Interviewer: The target is a DUF1493 domain-containing protein from Enterobacterales, possibly just one domain of it.

Its sequence is: METVSDKEIQAMILKELPLMTSFTLKIQTPDIDSPLQETFEAEDIAEMAQALFRHFGTEHSCFDLAAYYPWKTSGWFSRKPVIQDKPPLTIRMFVASVKAGRWSSG

The starting minibinder is: QYIKFYWKDIKETLKMLLEIAKENKGDKELTKIIANFAESVKKEYKDKNDKELEKLIEEIISIAENQ

Structure prediction before any mutation:
């Protein structure tokens, strides 16, 4: 049976996401454990996930972005910490699911 | 804290940045920032046979290099 490296999976995830830069236009790569919701909208993730799962043949009937969105953002001039009521969604979770052959979070 | 660029729009983005670079040839910092972005797009872009994209990138880089 074919095996797929973590790096190959991660490379496809990053390729299927919008290009992310700093304000000085330097390419930024999301940390594997950072919440993707901080940068990407649900539609961005859905499009990446669809391409990823289709390419690797990952079973994804349990994949539901409503479990991860909406993600709360700070208001203008707010000094109050933003407390999320949804769990983080990370690159590591997608890599693990591709390796397992099915989406298994949640 | 980050800017997103969608790949479907990258040519229009580069066209806009090229015009900004042309209008600001004397600003070495700005033209270098734009050229570095164009280099990054060249490295990451899937379709290496896109001649319009390549031309846009080379024009942008040329502006920075002629400083």
């Amino acid at each position: 049976m074919e095996t797929v490296s973590d790096k190959e999976i991660q490379a496809m995830i990053l390729k299927e996401l919008p290009l992310m830069t700093s304000f000085t236009l330097k390419i930024q790569t999301p940390d594997i454990d950072s919440p993707l919701q901080e940068t990407f909208e649900a539609e961005d993730i859905a499009e990446m996930a669809q391409a990823l799962f289709r390419h690797f043949g990952t079973e994804h009937s349990c994949f539901d972005l409503a479990a991860y969105y909406p993600w709360k953002t700070s208001g203008w001039f707010s000094r109050k910490p933003v407390i999320q009521d949804k769990p983080p969604l990370t690159i590591r979770m997608f890599v693990a699911s591709v390796k397992a052959g099915r989406w298994s979070s949640g | 804290q980050y800017i997103k660029f969608y790949w479907k729009d990258i040519k229009e983005t580069l066209k806009m940045l090229l015009e900004i670079a042309k209008e600001n040839k004397g600003d070495k910092e700005l033209t270098k920032i734009i050229a570095n972005f164009a280099e990054s797009v060249k490295k990451e872009y899937k379709d290496k046979n896109d001649k319009e994209l390549e031309k846009l990138i080379e024009e942008i880089i040329s502006i920075a290099e002629n400083q």

Where do they meet?

Designer: Along the target's short strand, L19 to T21, and the loops beside it. Binder I3 and F5 pair with that strand through backbone hydrogen bonds, while the binder's second helix lies against target L25 and I27. All structures and binding changes here come from computation, with nothing measured in a lab.

Interviewer: The first round makes the binder swaps K4->R, T31->V and K48->V. K4 touches target P18, T39 and F40 and forms a salt bridge with D44; the others have no stable contact. Would predicted binding be weaker or stronger?

Designer: Much weaker, with no reliable pose. Arginine keeps the charge, but its broader tip may fit poorly. With the swaps made together, none can be singled out.

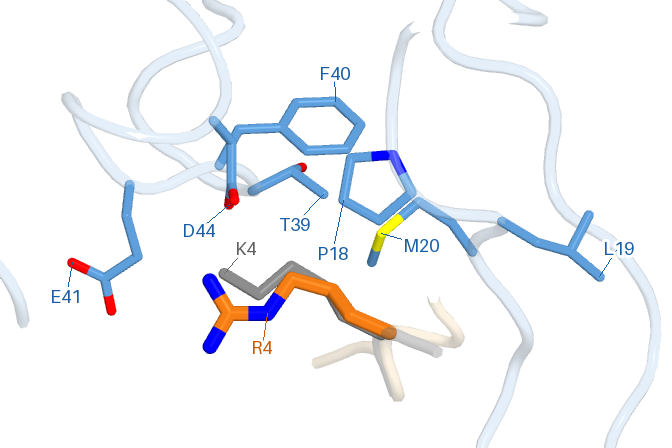
Binder K4->R near target P18, T39, F40 and D44, with the old side chain gray, the new one orange and target residues blue. These views use one predicted model apiece and draw its polar contacts as dashes; the discussion ignores those that don't recur across predictions.

Interviewer: Next come F5->I and D47->Y. Binder F5 bonds to target L19 and rests against T21 and L25, while D47 has no lasting contact. Would this make the modelled binding worse or better?

Designer: Neither, so the starting design stays. I5 keeps the backbone bond but loses the packing, and Y47 finds no partner. Binder F37 picks up target I27, perhaps offsetting that loss and smaller ones elsewhere.

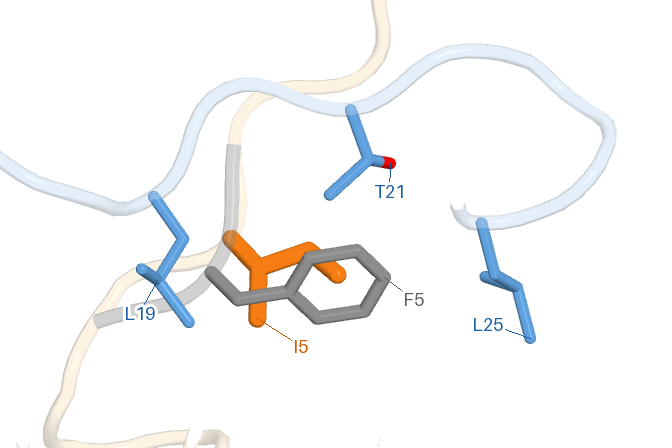
Binder F5->I beside target L19, T21 and L25.

Interviewer: Binder F37, on the second helix, lies against target T21 and L25. Is predicted binding diminished by F37->N?

Designer: Yes, severely, and the pose becomes uncertain. A small polar amide probably cannot replace a ring covering that largely nonpolar patch.

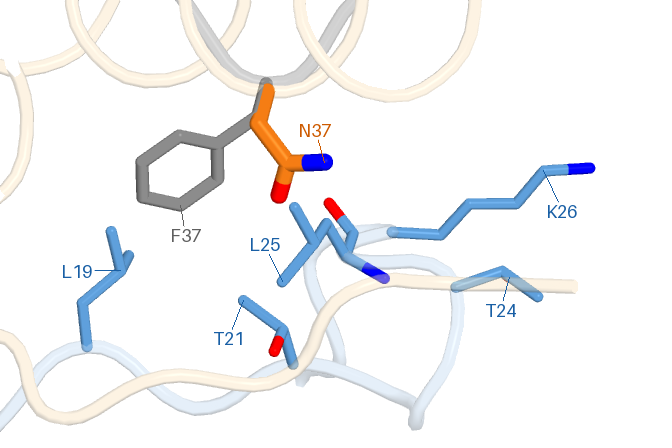
Binder F37->N, laid onto the earlier pose, near target L19, T21 and L25.

Interviewer: Now S40->Q joins D47->Y. Binder S40 touches target I27, and D47 has no regular partner. Is this variant expected to bind less well than the best design so far?

Designer: Yes, less well. Q40 still touches I27, and Y47 remains unengaged. Binder I33 gains target T24 while binder K46 loses target K15, but these shifts don't reveal which swap is responsible.

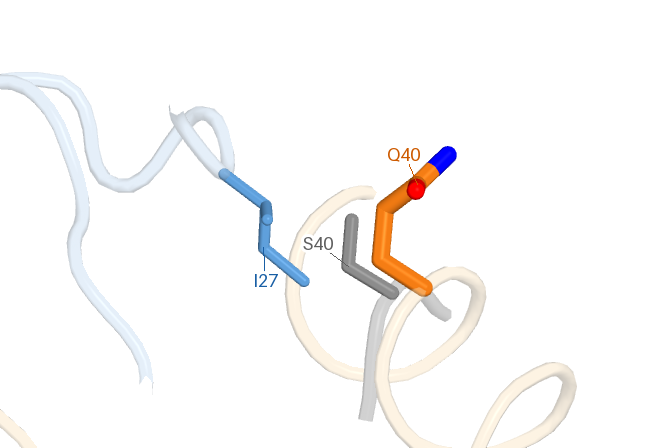
Binder S40->Q beside target I27.

Interviewer: Binder K43 makes no consistent contact. Would K43->E bind weaker or stronger in the prediction?

Designer: Weaker, and without a dependable pose. The contacts don't explain it, though reversing the charge might disturb the helix or its attraction to the target.

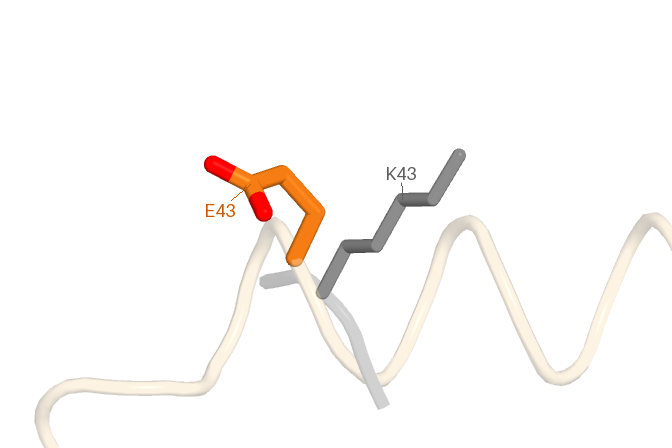
Binder K43->E, with no target residue close enough to draw.

Interviewer: Take W7->Y with E44->Y. Binder W7 leans on target L19, and binder E44 has no settled contact. Is the computed binding worse or better?

Designer: Better, and both swaps carry forward. Y7 lets go of the target, but Y44 covers L19 and hydrogen bonds to the backbone of target L14 and L17. Binder K4 also gains a bond to target T39's backbone, and binder D47 a salt bridge with target K15. Tyrosine's ring and hydroxyl plausibly suit this mixed surface, though neither swap is isolated here.

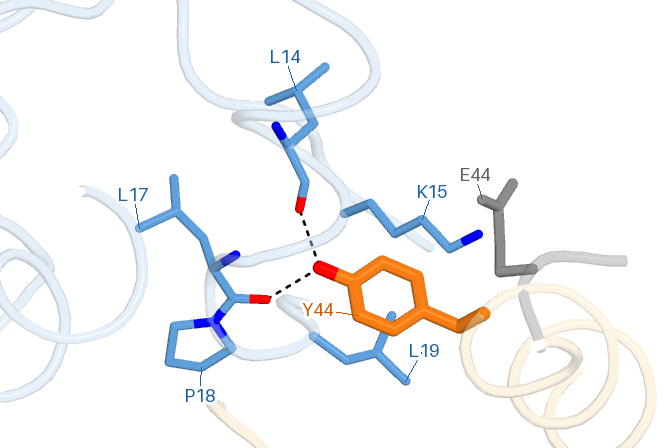
Binder E44->Y near target L14, L17 and L19.

Interviewer: The next round pairs Y2->H with F37->W. Binder Y2 touches target M20 and Q28, and F37 now covers L19, T21 and L25. Is modelled binding diminished?

Designer: Yes, greatly, with no trustworthy pose. Tryptophan may be too bulky there, or histidine too polar against methionine.

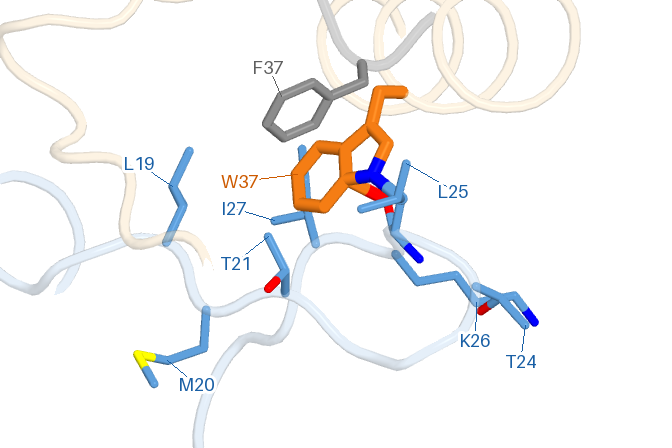
Binder F37->W near target L19, T21 and L25.

Interviewer: What about Y6->W with F37->S? Binder Y6 rests on target P18 and D44 and hydrogen bonds to the latter, while F37 covers the same patch. Is this predicted to bind less well?

Designer: Yes, far less well, and no clear pose emerges. Serine probably leaves the patch bare, as suspected for asparagine, but losing the tyrosine hydroxyl could contribute.

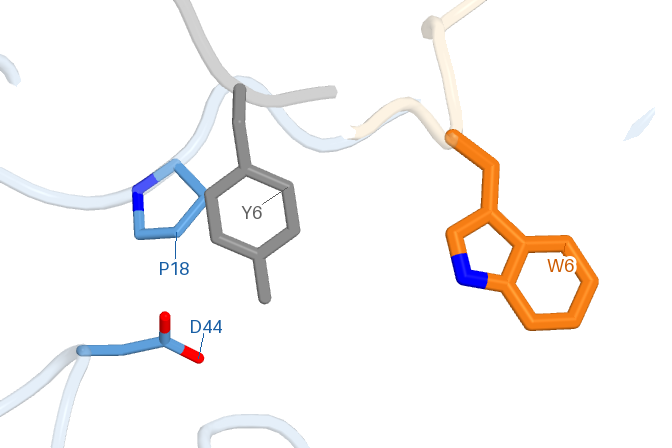
Binder Y6->W, laid onto the earlier pose, beside target P18 and D44.

Interviewer: Here is F5->I alone. Binder F5 still bonds to target L19 and touches T21 and L25. Should we expect weaker or stronger binding than the best design so far?

Designer: Weaker, most likely. I5 keeps the backbone bond and T21 but loses L25. Binder Y44 gains packing on target L14 and I27 while losing its bond to L17. The ring's longer reach seems useful in this setting.

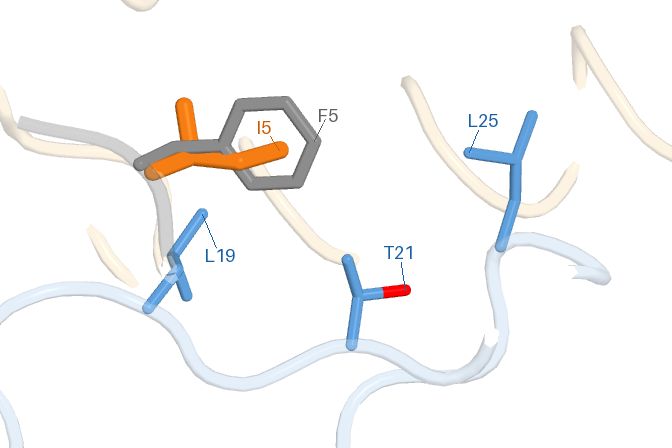
Binder F5->I near target L19, T21 and L25.

Interviewer: Would Y6->P, replacing the binder tyrosine that contacts target P18 and D44, make predicted binding worse or better?

Designer: Much worse, with no credible pose. Proline cannot make the hydrogen bond to D44, and it restricts the backbone just after the strand. Either may matter in this particular design.

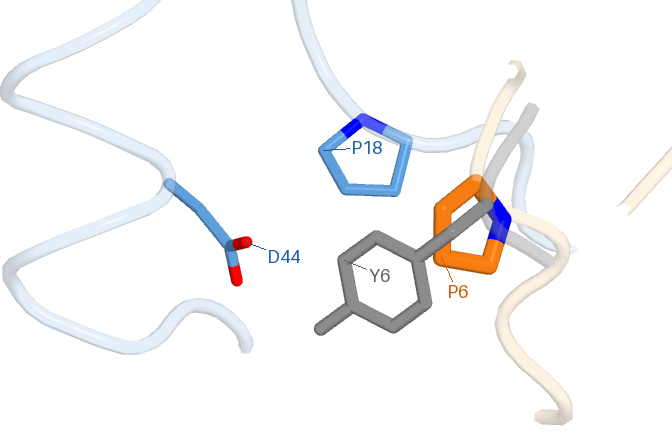
Binder Y6->P beside target P18 and D44.

Interviewer: Binder Y44 covers target L19 and bonds to the backbone of L14 and L17. Does Y44->M diminish the computed binding?

Designer: Yes, it does. M44 touches target K15 and L19, but the hydrogen bonds disappear. Nonpolar contact alone apparently cannot replace what tyrosine offers.

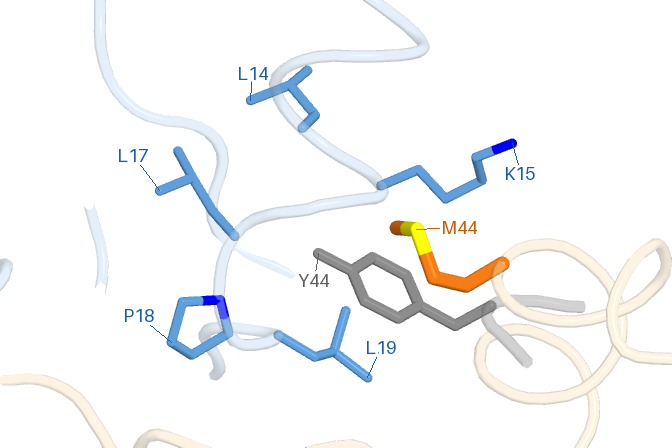
Binder Y44->M near target L14, K15, L17 and L19.

Interviewer: Now I3->Y, I33->N and F37->W come together. Binder I3 bonds to target T21 and touches F23, I33 touches L25, and F37 covers L19, T21 and L25. Is this expected to bind less well?

Designer: Yes, by a wide margin, and the pose is unresolved. Added bulk at positions 3 and 37, or polarity at 33, could each spoil the hydrophobic fit.

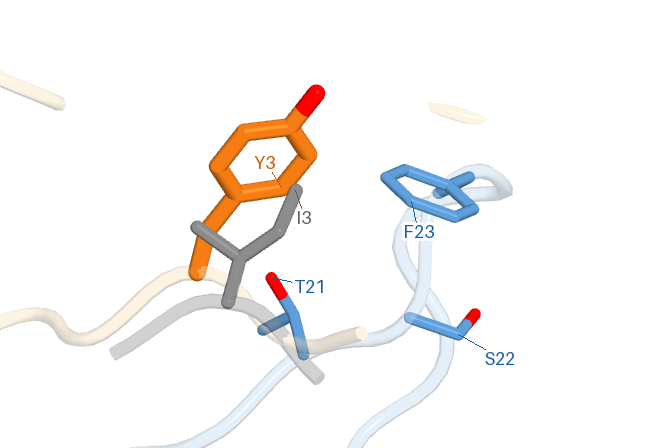
Binder I3->Y near target T21, S22 and F23.

Interviewer: Binder K48 sits in a loop with no persistent contact. Would K48->V alone give weaker or stronger predicted binding?

Designer: Stronger, so it is kept. V48 meets target A11, and a small nonpolar group plausibly suits that alanine better than a charged one. The strand's contacts shift too: binder Y2 gains target T21, K4 trades T39 and F40 for P18 and M20, and F5 loses L25. So valine here need not have caused the first round's drop.

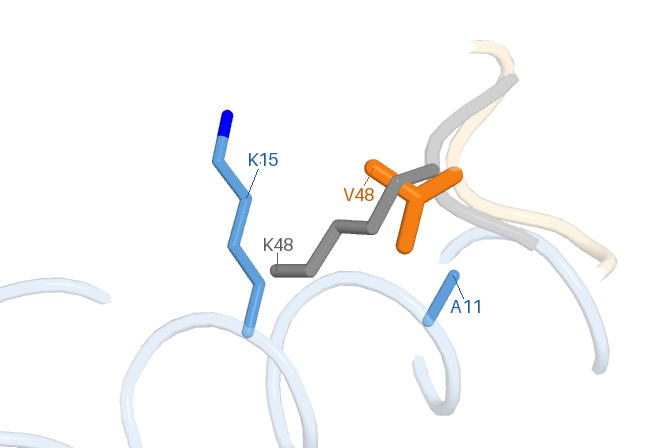
Binder K48->V near target A11 and K15, with the old binder laid onto the new pose.

Interviewer: S40->Q returns by itself, with binder S40 touching target I27. Is the modelled binding worse or better?

Designer: Better, and it joins the best design so far. Q40 keeps that contact and hydrogen bonds to the backbone of target L25 and I27, probably thanks to its longer reach. Those bonds are absent in the earlier pairing with D47->Y, so the surrounding sequence seems to matter.

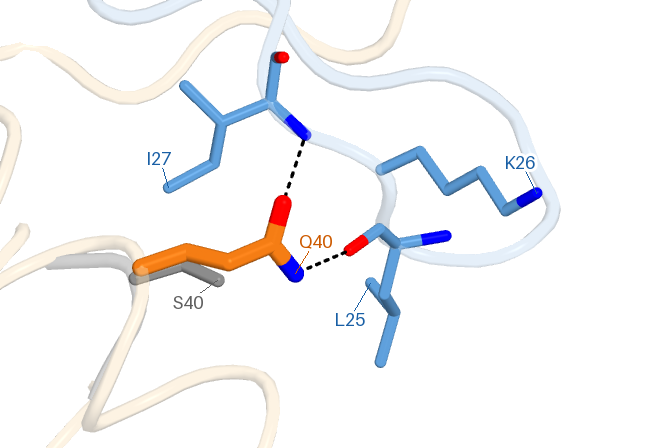
Binder S40->Q beside target L25, K26 and I27.

Interviewer: Binder Y2 now touches target M20, T21, Q28 and T39. Is predicted binding diminished by Y2->L?

Designer: No, it is about equal, and tyrosine stays. L2 keeps only M20 and Q28, which suggests the other contacts add little.

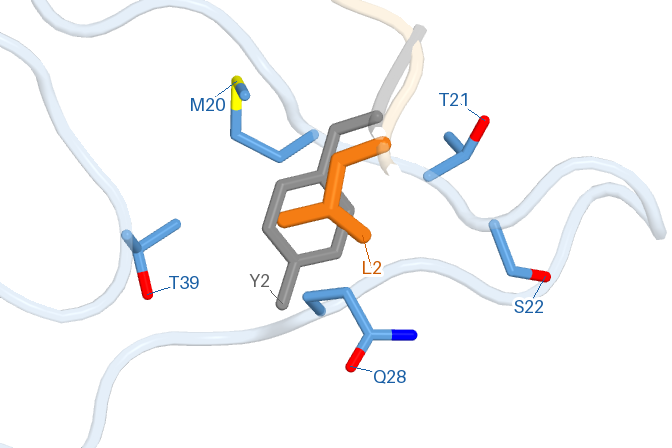
Binder Y2->L near target M20, T21, Q28 and T39.

Interviewer: Binder E58, on the third helix, has no sustained contact. Is E58->D expected to bind less well?

Designer: No, about as well, and it isn't adopted. D58 keeps the charge and also stays clear of the target, so little change makes sense.

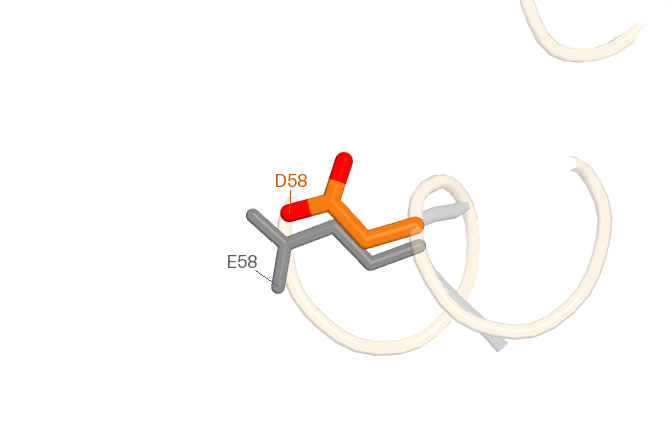
Binder E58->D, with no target residue close enough to draw.

Interviewer: Consider F5->I, Y6->P and E29->A together. Binder F5 bonds to target L19 and touches L19 and T21, Y6 now touches only P18, and E29 has no fixed partner. Would predicted binding be weaker or stronger?

Designer: Stronger, and all are kept. I5 retains its bond and packing with L19, P6 just grazes P18, and A29 stays off the target. Binder K4 gains a salt bridge with target E41. Individually, F5->I and Y6->P hurt an earlier design, but F5 has since lost L25 and Y6 its bond to D44, so replacing them may cost less. No single swap can take the credit.

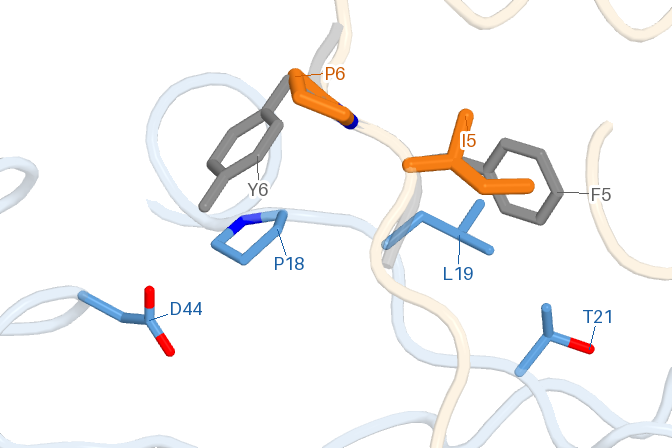
Binder F5->I and Y6->P near target P18, L19, T21 and D44.

Interviewer: Which design comes out best overall?

Designer: That one, with a confidently modelled interface and far better predicted binding than the start. It carries F5->I, Y6->P, W7->Y, E29->A, S40->Q, E44->Y and K48->V.

Its sequence is: QYIKIPYKDIKETLKMLLEIAKENKGDKALTKIIANFAEQVKKYYKDVNDKELEKLIEEIISIAENQ

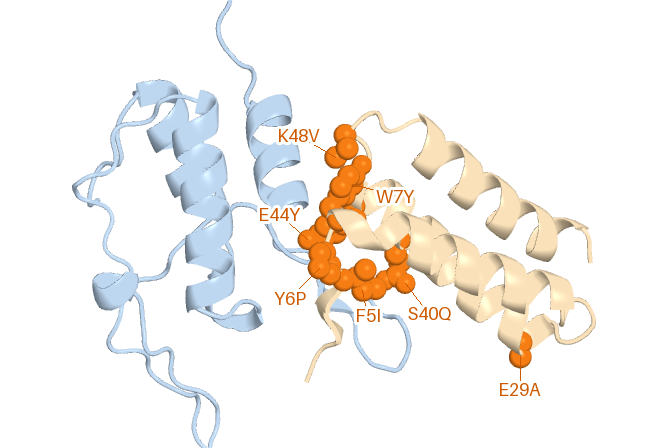
The final complex, with the target pale blue, the binder pale orange and side chains that differ from the start as orange spheres.

Interviewer: So what does this target want from a binder?

Designer: The predictions favor a strand whose positions 3 and 5 pair with the backbone of target T21 and L19, with lysine at 4 reaching target E41 and D44. Binder position 2 takes tyrosine or leucine against target M20.

On the second helix, they favor phenylalanine at 37 against target L25 and I27, and glutamine at 40 bonding to those residues' backbone. Tyrosine suits 44, where it ends up packed among target L14, L19, I27, T29 and P30, with binder Y45 also covering L19. Just beyond, valine is preferred to lysine at 48.

They disfavor methionine at 44, glutamate at 43 and small polar residues at 37. Tryptophan at 37 also fares badly, though it appears only alongside other swaps. Isoleucine at 5 and proline at 6 look safe only in the right surroundings, so a swap's predicted effect needs checking again once the interface shifts.